The target is a cold shock-like protein from 16SrX, a member of a family known for binding single-stranded nucleic acids. The binder is an antibody Fv, numbered sequentially along each chain. All structures and binding verdicts here come from computation, with no experimental measurement behind them.

Target sequence: MSEKETKHCTEKIKGVCRWFNKDKGFGFLQKLDSDSQDIFFHQTDIKCEGFRSLDEGEEVEFTLVQGEKGPQAIEIVRFTKQSIK

Starting antibody: VH: QVQLVQSGAEVKKPGSSVKVSCKAFGGDFDLFVISWVRQAPGQGLEWMGRIIPIIDKTNYAQKFQGRVTLIADKSTNTAYMELSSLRSEDTAVYYCAGADPFYPGAGFKIWGQGTMVTVSS VL: DIQMTQSPSSLSASVGDRVTITCRASQGIDFNLAWYQQKPEKAPKSLIYAADHKASGVPSRFSGSGSGTDFTLTISSLQPEDFATYYCQQTHSKRLTFGGGTKVEIK

The site centers on the target's aromatic strand residues Trp19, Phe26, Phe28 and Phe40, which meet heavy CDR-H2 and CDR-H3. The target loop from Asp35 to Asp38 hydrogen-bonds with light CDR-L3, while another, carrying Lys69 and Gly70, meets CDR-H3.

## Mutant 1: three loops

What do heavy Ile52Lys, heavy Gly105Thr and light His92Gln do together? Ile52 has no steady contact, Gly105 grazes target Gln37, and His92 hydrogen-bonds to Gln37 backbone to backbone.

Result: The trio is predicted to improve binding and becomes the current lead. Lys52 rests against target Phe28 and forms a salt bridge with Asp38, Thr105 brushes Gln37 and Pro71, and Gln92 keeps the backbone bond. No single mutation can take the credit.

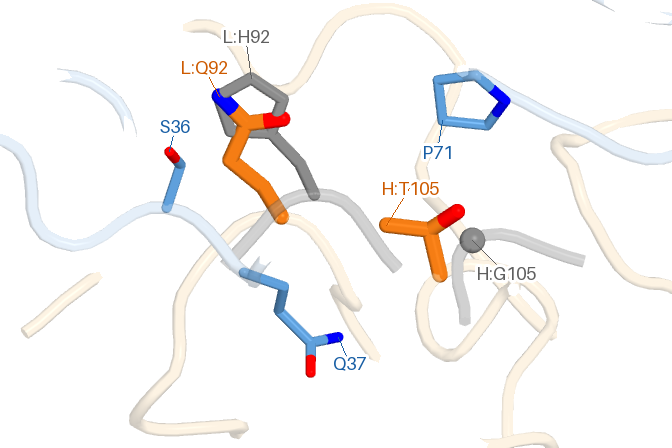
Light His92Gln and heavy Gly105Thr near target Gln37 and Pro71, with old side chains gray, new ones orange and target residues blue. The close-ups each come from a single predicted structure, whose polar contacts are dashed; the text follows the consensus of the predictions, so the two can differ.

## Mutant 2: serine at heavy 103

How does heavy Tyr103Ser fare? This CDR-H3 tyrosine lies against target Lys69 and Gly70.

Result: The mutant is inferior by the score. Serine hydrogen-bonds to the Lys69 backbone but loses Gly70, and heavy Ile54 leaves target Trp19. A small polar group probably cannot replace the ring's broad surface.

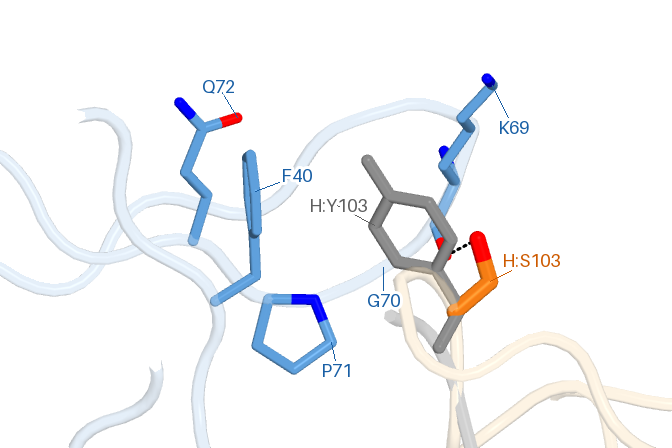
Heavy Tyr103Ser beside target Lys69 and Gly70.

## Mutant 3: charges in the CDR3 loops

What follows from heavy Phe102Glu, heavy Tyr103Leu and light Thr91Lys? Phe102 nestles among target Phe26, Phe28 and Phe40, Tyr103 covers Lys69 and Gly70, and Thr91 has a backbone hydrogen bond with Gln37.

Result: The set is predicted to impair binding severely. The complex cannot be modelled reliably, so new contacts are unknown. Burying glutamate among aromatic rings is one plausible cost.

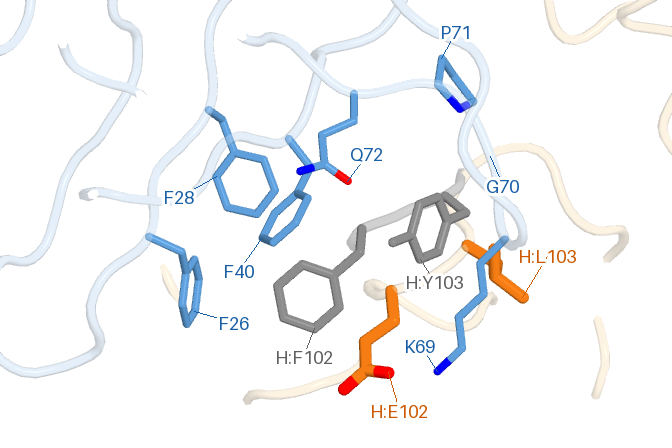
Heavy Phe102Glu and Tyr103Leu, overlaid on the lead's pose, near target Phe26, Phe28, Phe40 and Lys69.

## Mutant 4: valine at heavy 55

Does heavy Ile55Val change anything? In CDR-H2, Ile55 touches target Trp19 and Phe28.

Result: The mutation is predicted to be tolerated, with no clear gain, and the lead stands. Valine keeps Trp19 but loses Phe28, while light Lys94 gains a salt bridge with target Asp38 and nears the like-charged Arg18. The remaining hydrophobic contact may suffice.

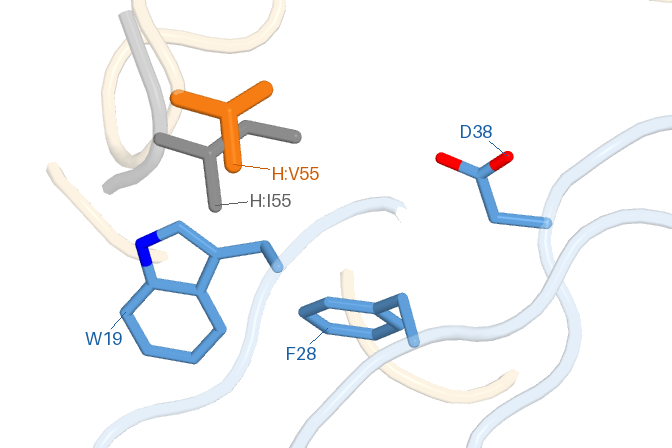
Heavy Ile55Val with target Trp19 and Phe28.

## Mutant 5: heavy 103, light 91 and 92

What about heavy Tyr103Gln with light Thr91Tyr and Gln92Leu? Tyr103 meets target Lys69 and Gly70, and both light residues make backbone hydrogen bonds with Gln37.

Result: The combination is computed to be highly unfavorable. No trustworthy binding geometry emerges. Losing the heavy tyrosine probably contributes, though the light mutations may too.

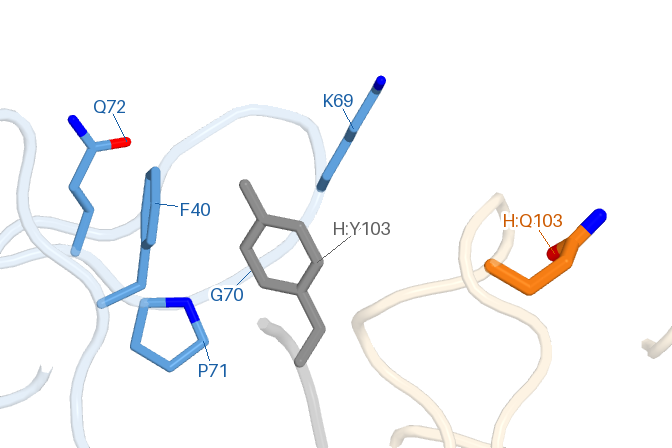
Heavy Tyr103Gln, overlaid on the lead's pose, near target Lys69 and Gly70.

## Mutant 6: asparagine at heavy 105

How does heavy Thr105Asn compare? The threonine only skims target Gln37 and Pro71.

Result: Asparagine is predicted to be damaging. It hydrogen-bonds to Gln37 and contacts Pro71, but heavy Lys109 now approaches target Lys69. Repulsion between those lysines may outweigh the gains.

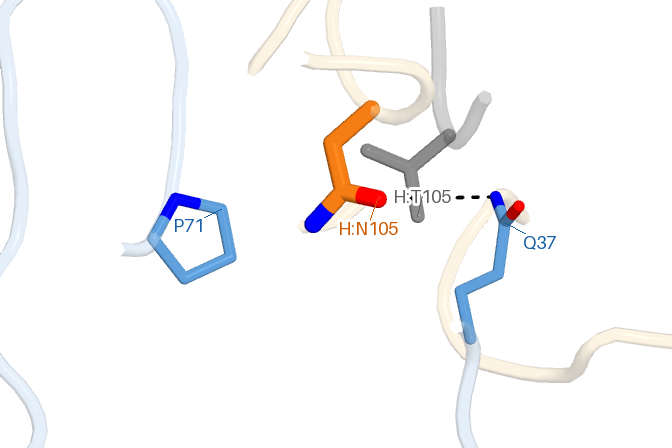
Heavy Thr105Asn between target Gln37 and Pro71.

## Mutant 7: a charge reversal

What happens with heavy Lys57Glu? This CDR-H2 lysine forms a salt bridge with target Glu56.

Result: The reversal is predicted to be advantageous and becomes the current lead. Glu57 pairs with target Arg18, although it sits near the like-charged Asp38. Heavy Tyr103 gains target Phe40 and heavy Thr105 settles against Gln37, while heavy Lys52 loses its bridge to Asp38. Arg18 may simply be the better charge partner here.

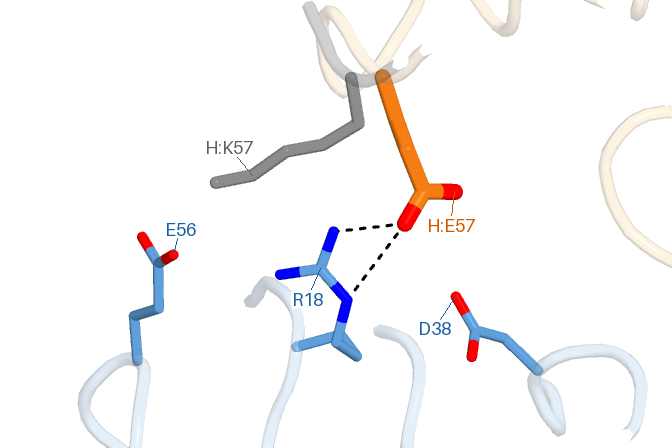
Heavy Lys57Glu among target Arg18, Asp38 and Glu56.

## Mutant 8: heavy 101 and 102

Where do heavy Pro101Tyr and Phe102Met lead? Pro101 grazes target Phe28, while Phe102 contacts Phe26, Phe28 and Phe40.

Result: The pair is about level by the score and is not kept. Met102 holds Phe26 and Phe40, and Tyr101 also reaches Phe26. The new ring may compensate for the lost one, so methionine alone might behave differently.

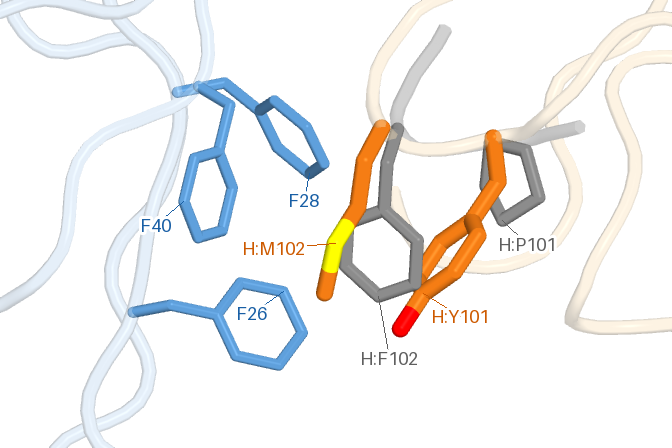
Heavy Pro101Tyr and Phe102Met against target Phe26, Phe28 and Phe40.

## Mutant 9: heavy 55 and 101

What comes of heavy Ile55Met with Pro101Val? Ile55 rests on target Trp19 and Phe28, and Pro101 lightly touches Phe28.

Result: The pair is predicted to improve binding greatly and becomes the current lead. Met55 keeps both rings and extends to target Arg18, Val101 still just brushes Phe28, and heavy Lys52 regains its bridge to Asp38. Methionine's flexible reach may help, but so might removing proline's constraint on CDR-H3.

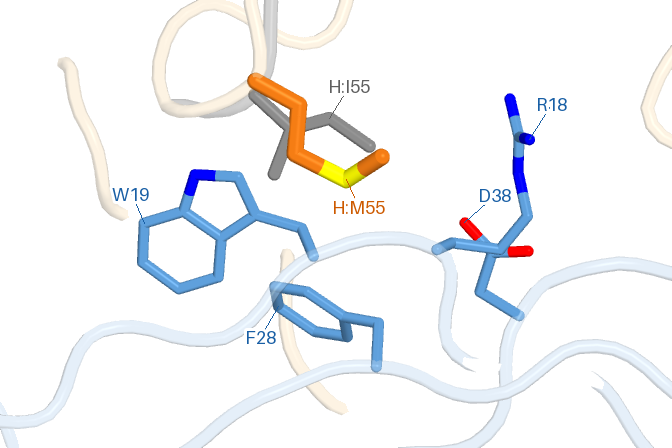
Heavy Ile55Met with target Arg18, Trp19 and Phe28.

## Mutant 10: heavy 103 and light 55

How does heavy Tyr103Ser behave alongside light Ala55Glu? Tyr103 now spans target Phe40, Lys69 and Gly70, while Ala55 in CDR-L2 makes no steady contact.

Result: This pairing is computed to be unfavorable. Serine again bonds to the Lys69 backbone, and Glu55 finds no partner. Given mutant 2, the missing ring is the likelier cause.

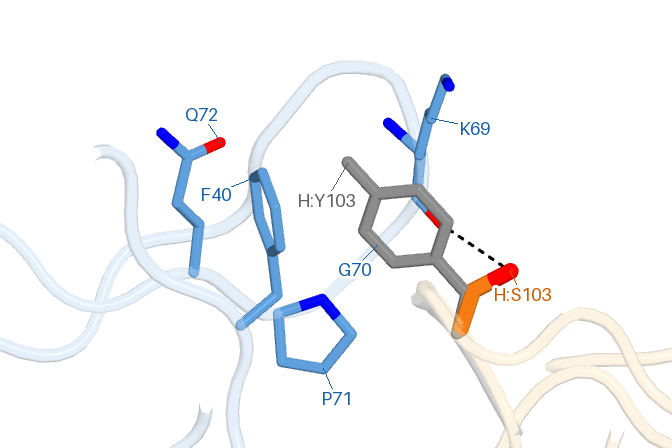
Heavy Tyr103Ser near target Phe40, Lys69 and Gly70.

## Mutant 11: heavy 103, light 91 and 93

What is the effect of heavy Tyr103Lys with light Thr91His and Ser93Pro? Tyr103 covers target Phe40, Lys69 and Gly70, Thr91 has its backbone bond with Gln37, and Ser93 hydrogen-bonds to Asp35.

Result: The mutant is far inferior by the score. Lys103 touches only the like-charged Lys69. His91 keeps the backbone bond, while Pro93 lies along Asp35 to Gln37 without serine's hydrogen bond. Heavy Arg50 also loses its bond to Gln37. Several losses probably add up.

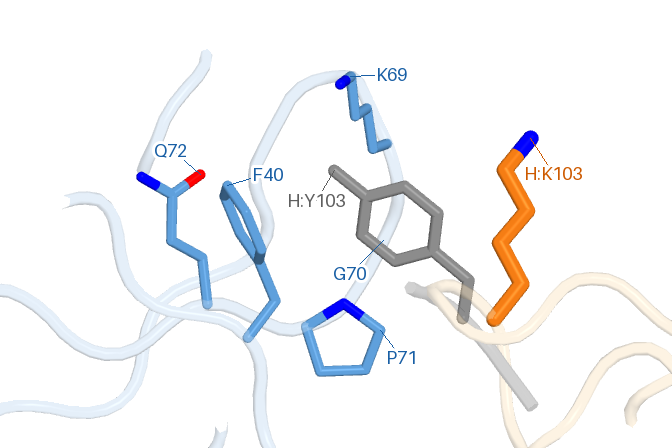
Heavy Tyr103Lys near target Phe40, Lys69 and Gly70.

## Mutant 12: glycine at heavy 54

What does heavy Ile54Gly do? This CDR-H2 isoleucine sits against target Trp19, Lys24 and Phe26.

Result: The mutation is predicted to be severely damaging. Glycine scarcely reaches Trp19, heavy Lys52 loses target Phe28, and heavy Met55 loses Arg18. Heavy Asp30 gains a salt bridge with target Lys24, evidently too little compensation. Isoleucine probably both covers the rings and steadies its loop.

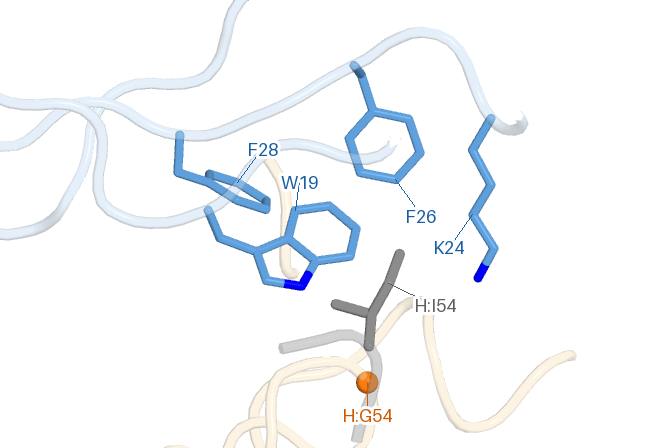
Heavy Ile54Gly facing target Trp19, Lys24 and Phe26.

## Mutant 13: heavy 102 and light 91

How do heavy Phe102Val and light Thr91Asp perform? Phe102 contacts target Phe26, Phe28 and Phe40, and Thr91 has a backbone bond with Gln37.

Result: Together they are predicted to impair binding. Val102 reaches only Phe40. Asp91 keeps the bond, but heavy Thr105 and light Lys94 lose their contact with Gln37. Valine looks too short for the aromatic cluster, although aspartate may share the blame.

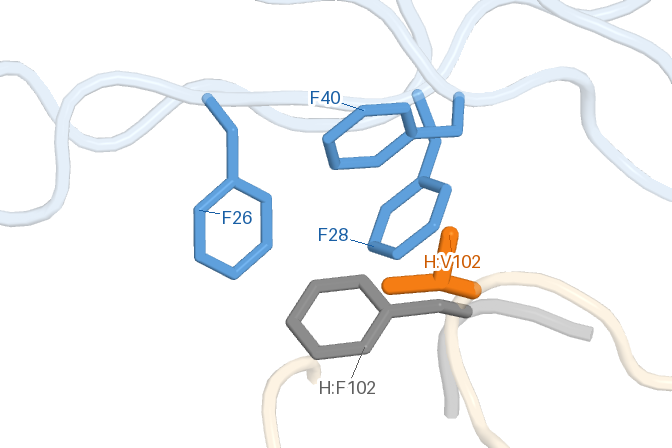
Heavy Phe102Val facing target Phe26, Phe28 and Phe40.

## Mutant 14: heavy 103 and 105, light 96

What about heavy Tyr103Val, heavy Thr105Gln and light Leu96Phe? Tyr103 spans target Phe40, Lys69 and Gly70, Thr105 rests against Gln37, and Leu96 grazes Gln37.

Result: The set is inferior by the score. Val103 retains Lys69 and Gly70 but not Phe40. Gln105 adds Pro71, and Phe96 presses closer to Gln37. These gains may fail to offset the lost tyrosine, or may crowd Gln37.

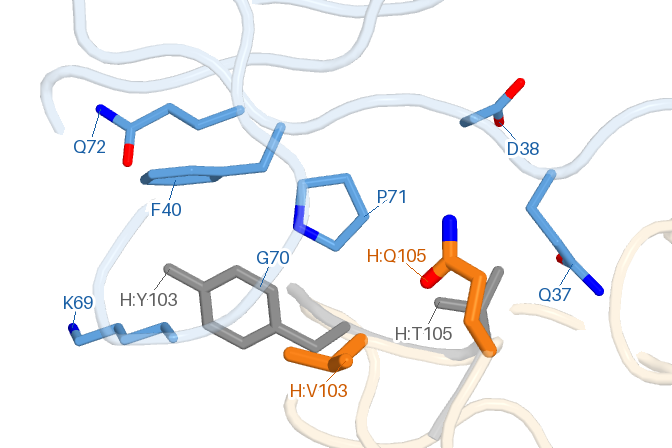
Heavy Tyr103Val and Thr105Gln near target Gln37, Phe40, Lys69 and Pro71.

## Mutant 15: glutamine at heavy 30

Does heavy Asp30Gln matter? This CDR-H1 aspartate makes glancing contact with target Lys24.

Result: The change is computed to be neutral, and the lead stays. Glutamine has no steady contact, suggesting that this peripheral position contributes little.

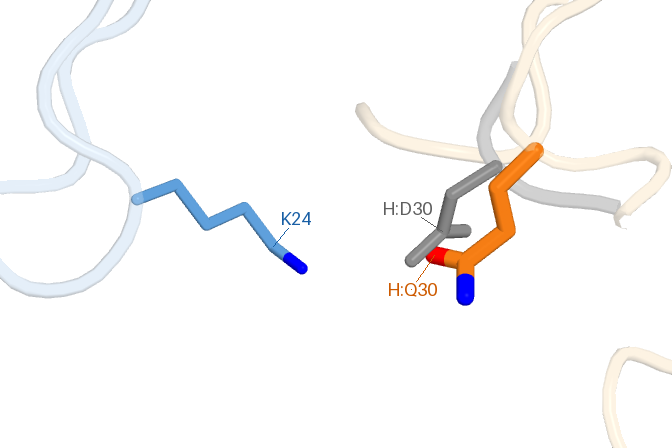
Heavy Asp30Gln near target Lys24.

## Mutant 16: heavy 52 and 56

What do heavy Lys52Met and Asp56Gly bring? Lys52 touches target Phe28 and pairs with Asp38, while Asp56 has no steady partner.

Result: The pair is predicted to be tolerated, without displacing the lead. Met52 keeps Phe28 and Gly56 makes no steady contact, so the salt bridge appears dispensable.

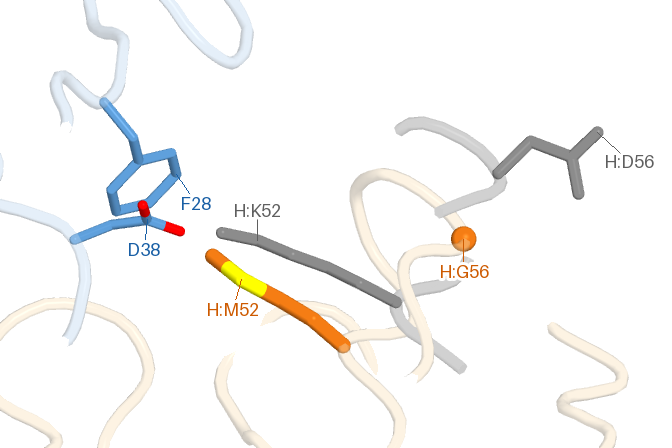
Heavy Lys52Met and Asp56Gly near target Phe28 and Asp38.

## Mutant 17: isoleucine at heavy 52

What if heavy Lys52Ile restores the starting residue? Again, the lysine contacts target Phe28 and Asp38.

Result: The score is essentially unchanged, and the lead is retained. Isoleucine loses both contacts, but heavy Val101 closes on Phe28 and heavy Ile54 gains a backbone hydrogen bond with target Trp19. Neighbors seem able to compensate.

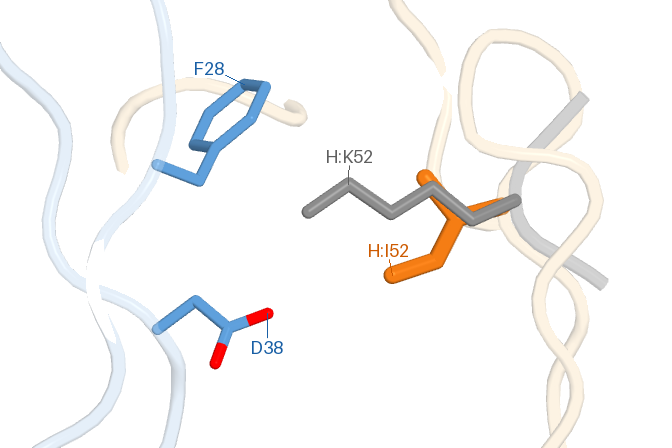
Heavy Lys52Ile near target Phe28 and Asp38.

## What this target wants

The best design is mutant 9, carrying heavy Ile52Lys, Ile55Met, Lys57Glu, Pro101Val and Gly105Thr, plus light His92Gln. Its interface is modelled with confidence, and it is predicted to bind far better than the starting antibody.

Final sequence: VH: QVQLVQSGAEVKKPGSSVKVSCKAFGGDFDLFVISWVRQAPGQGLEWMGRIKPIMDETNYAQKFQGRVTLIADKSTNTAYMELSSLRSEDTAVYYCAGADVFYPTAGFKIWGQGTMVTVSS VL: DIQMTQSPSSLSASVGDRVTITCRASQGIDFNLAWYQQKPEKAPKSLIYAADHKASGVPSRFSGSGSGTDFTLTISSLQPEDFATYYCQQTQSKRLTFGGGTKVEIK

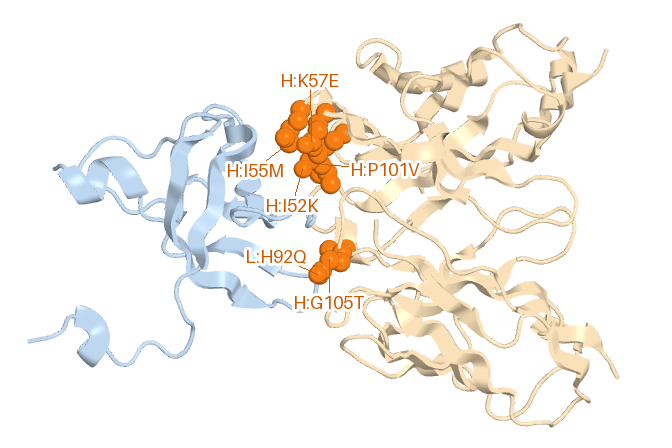
The final complex, with the target pale blue, the binder pale orange and side chains that differ from the start as orange spheres.

The predictions favor hydrophobic coverage of the target's aromatic face: isoleucine at heavy 54 over Trp19 and Phe26, a large nonpolar residue at heavy 102 among the phenylalanines, and tyrosine at heavy 103 across Phe40, Lys69 and Gly70. They also favor methionine at heavy 55 paired with valine at heavy 101, and glutamate at heavy 57 facing target Arg18. Heavy 30 and 52 are more forgiving.

At the target's Asp35 to Asp38 loop, the favored design keeps hydrogen bonds from heavy Arg50 and light residues 91 to 94, several through the backbone. Every mutant that replaced light Thr91 scored worse, though always alongside other mutations.

The predictions argue against stripping the side chain from heavy 54, replacing heavy Tyr103, or placing asparagine at heavy 105, and more tentatively against a small or charged residue at heavy 102. On this target, a new hydrogen bond or salt bridge is not expected to repay the loss of broad hydrophobic contact.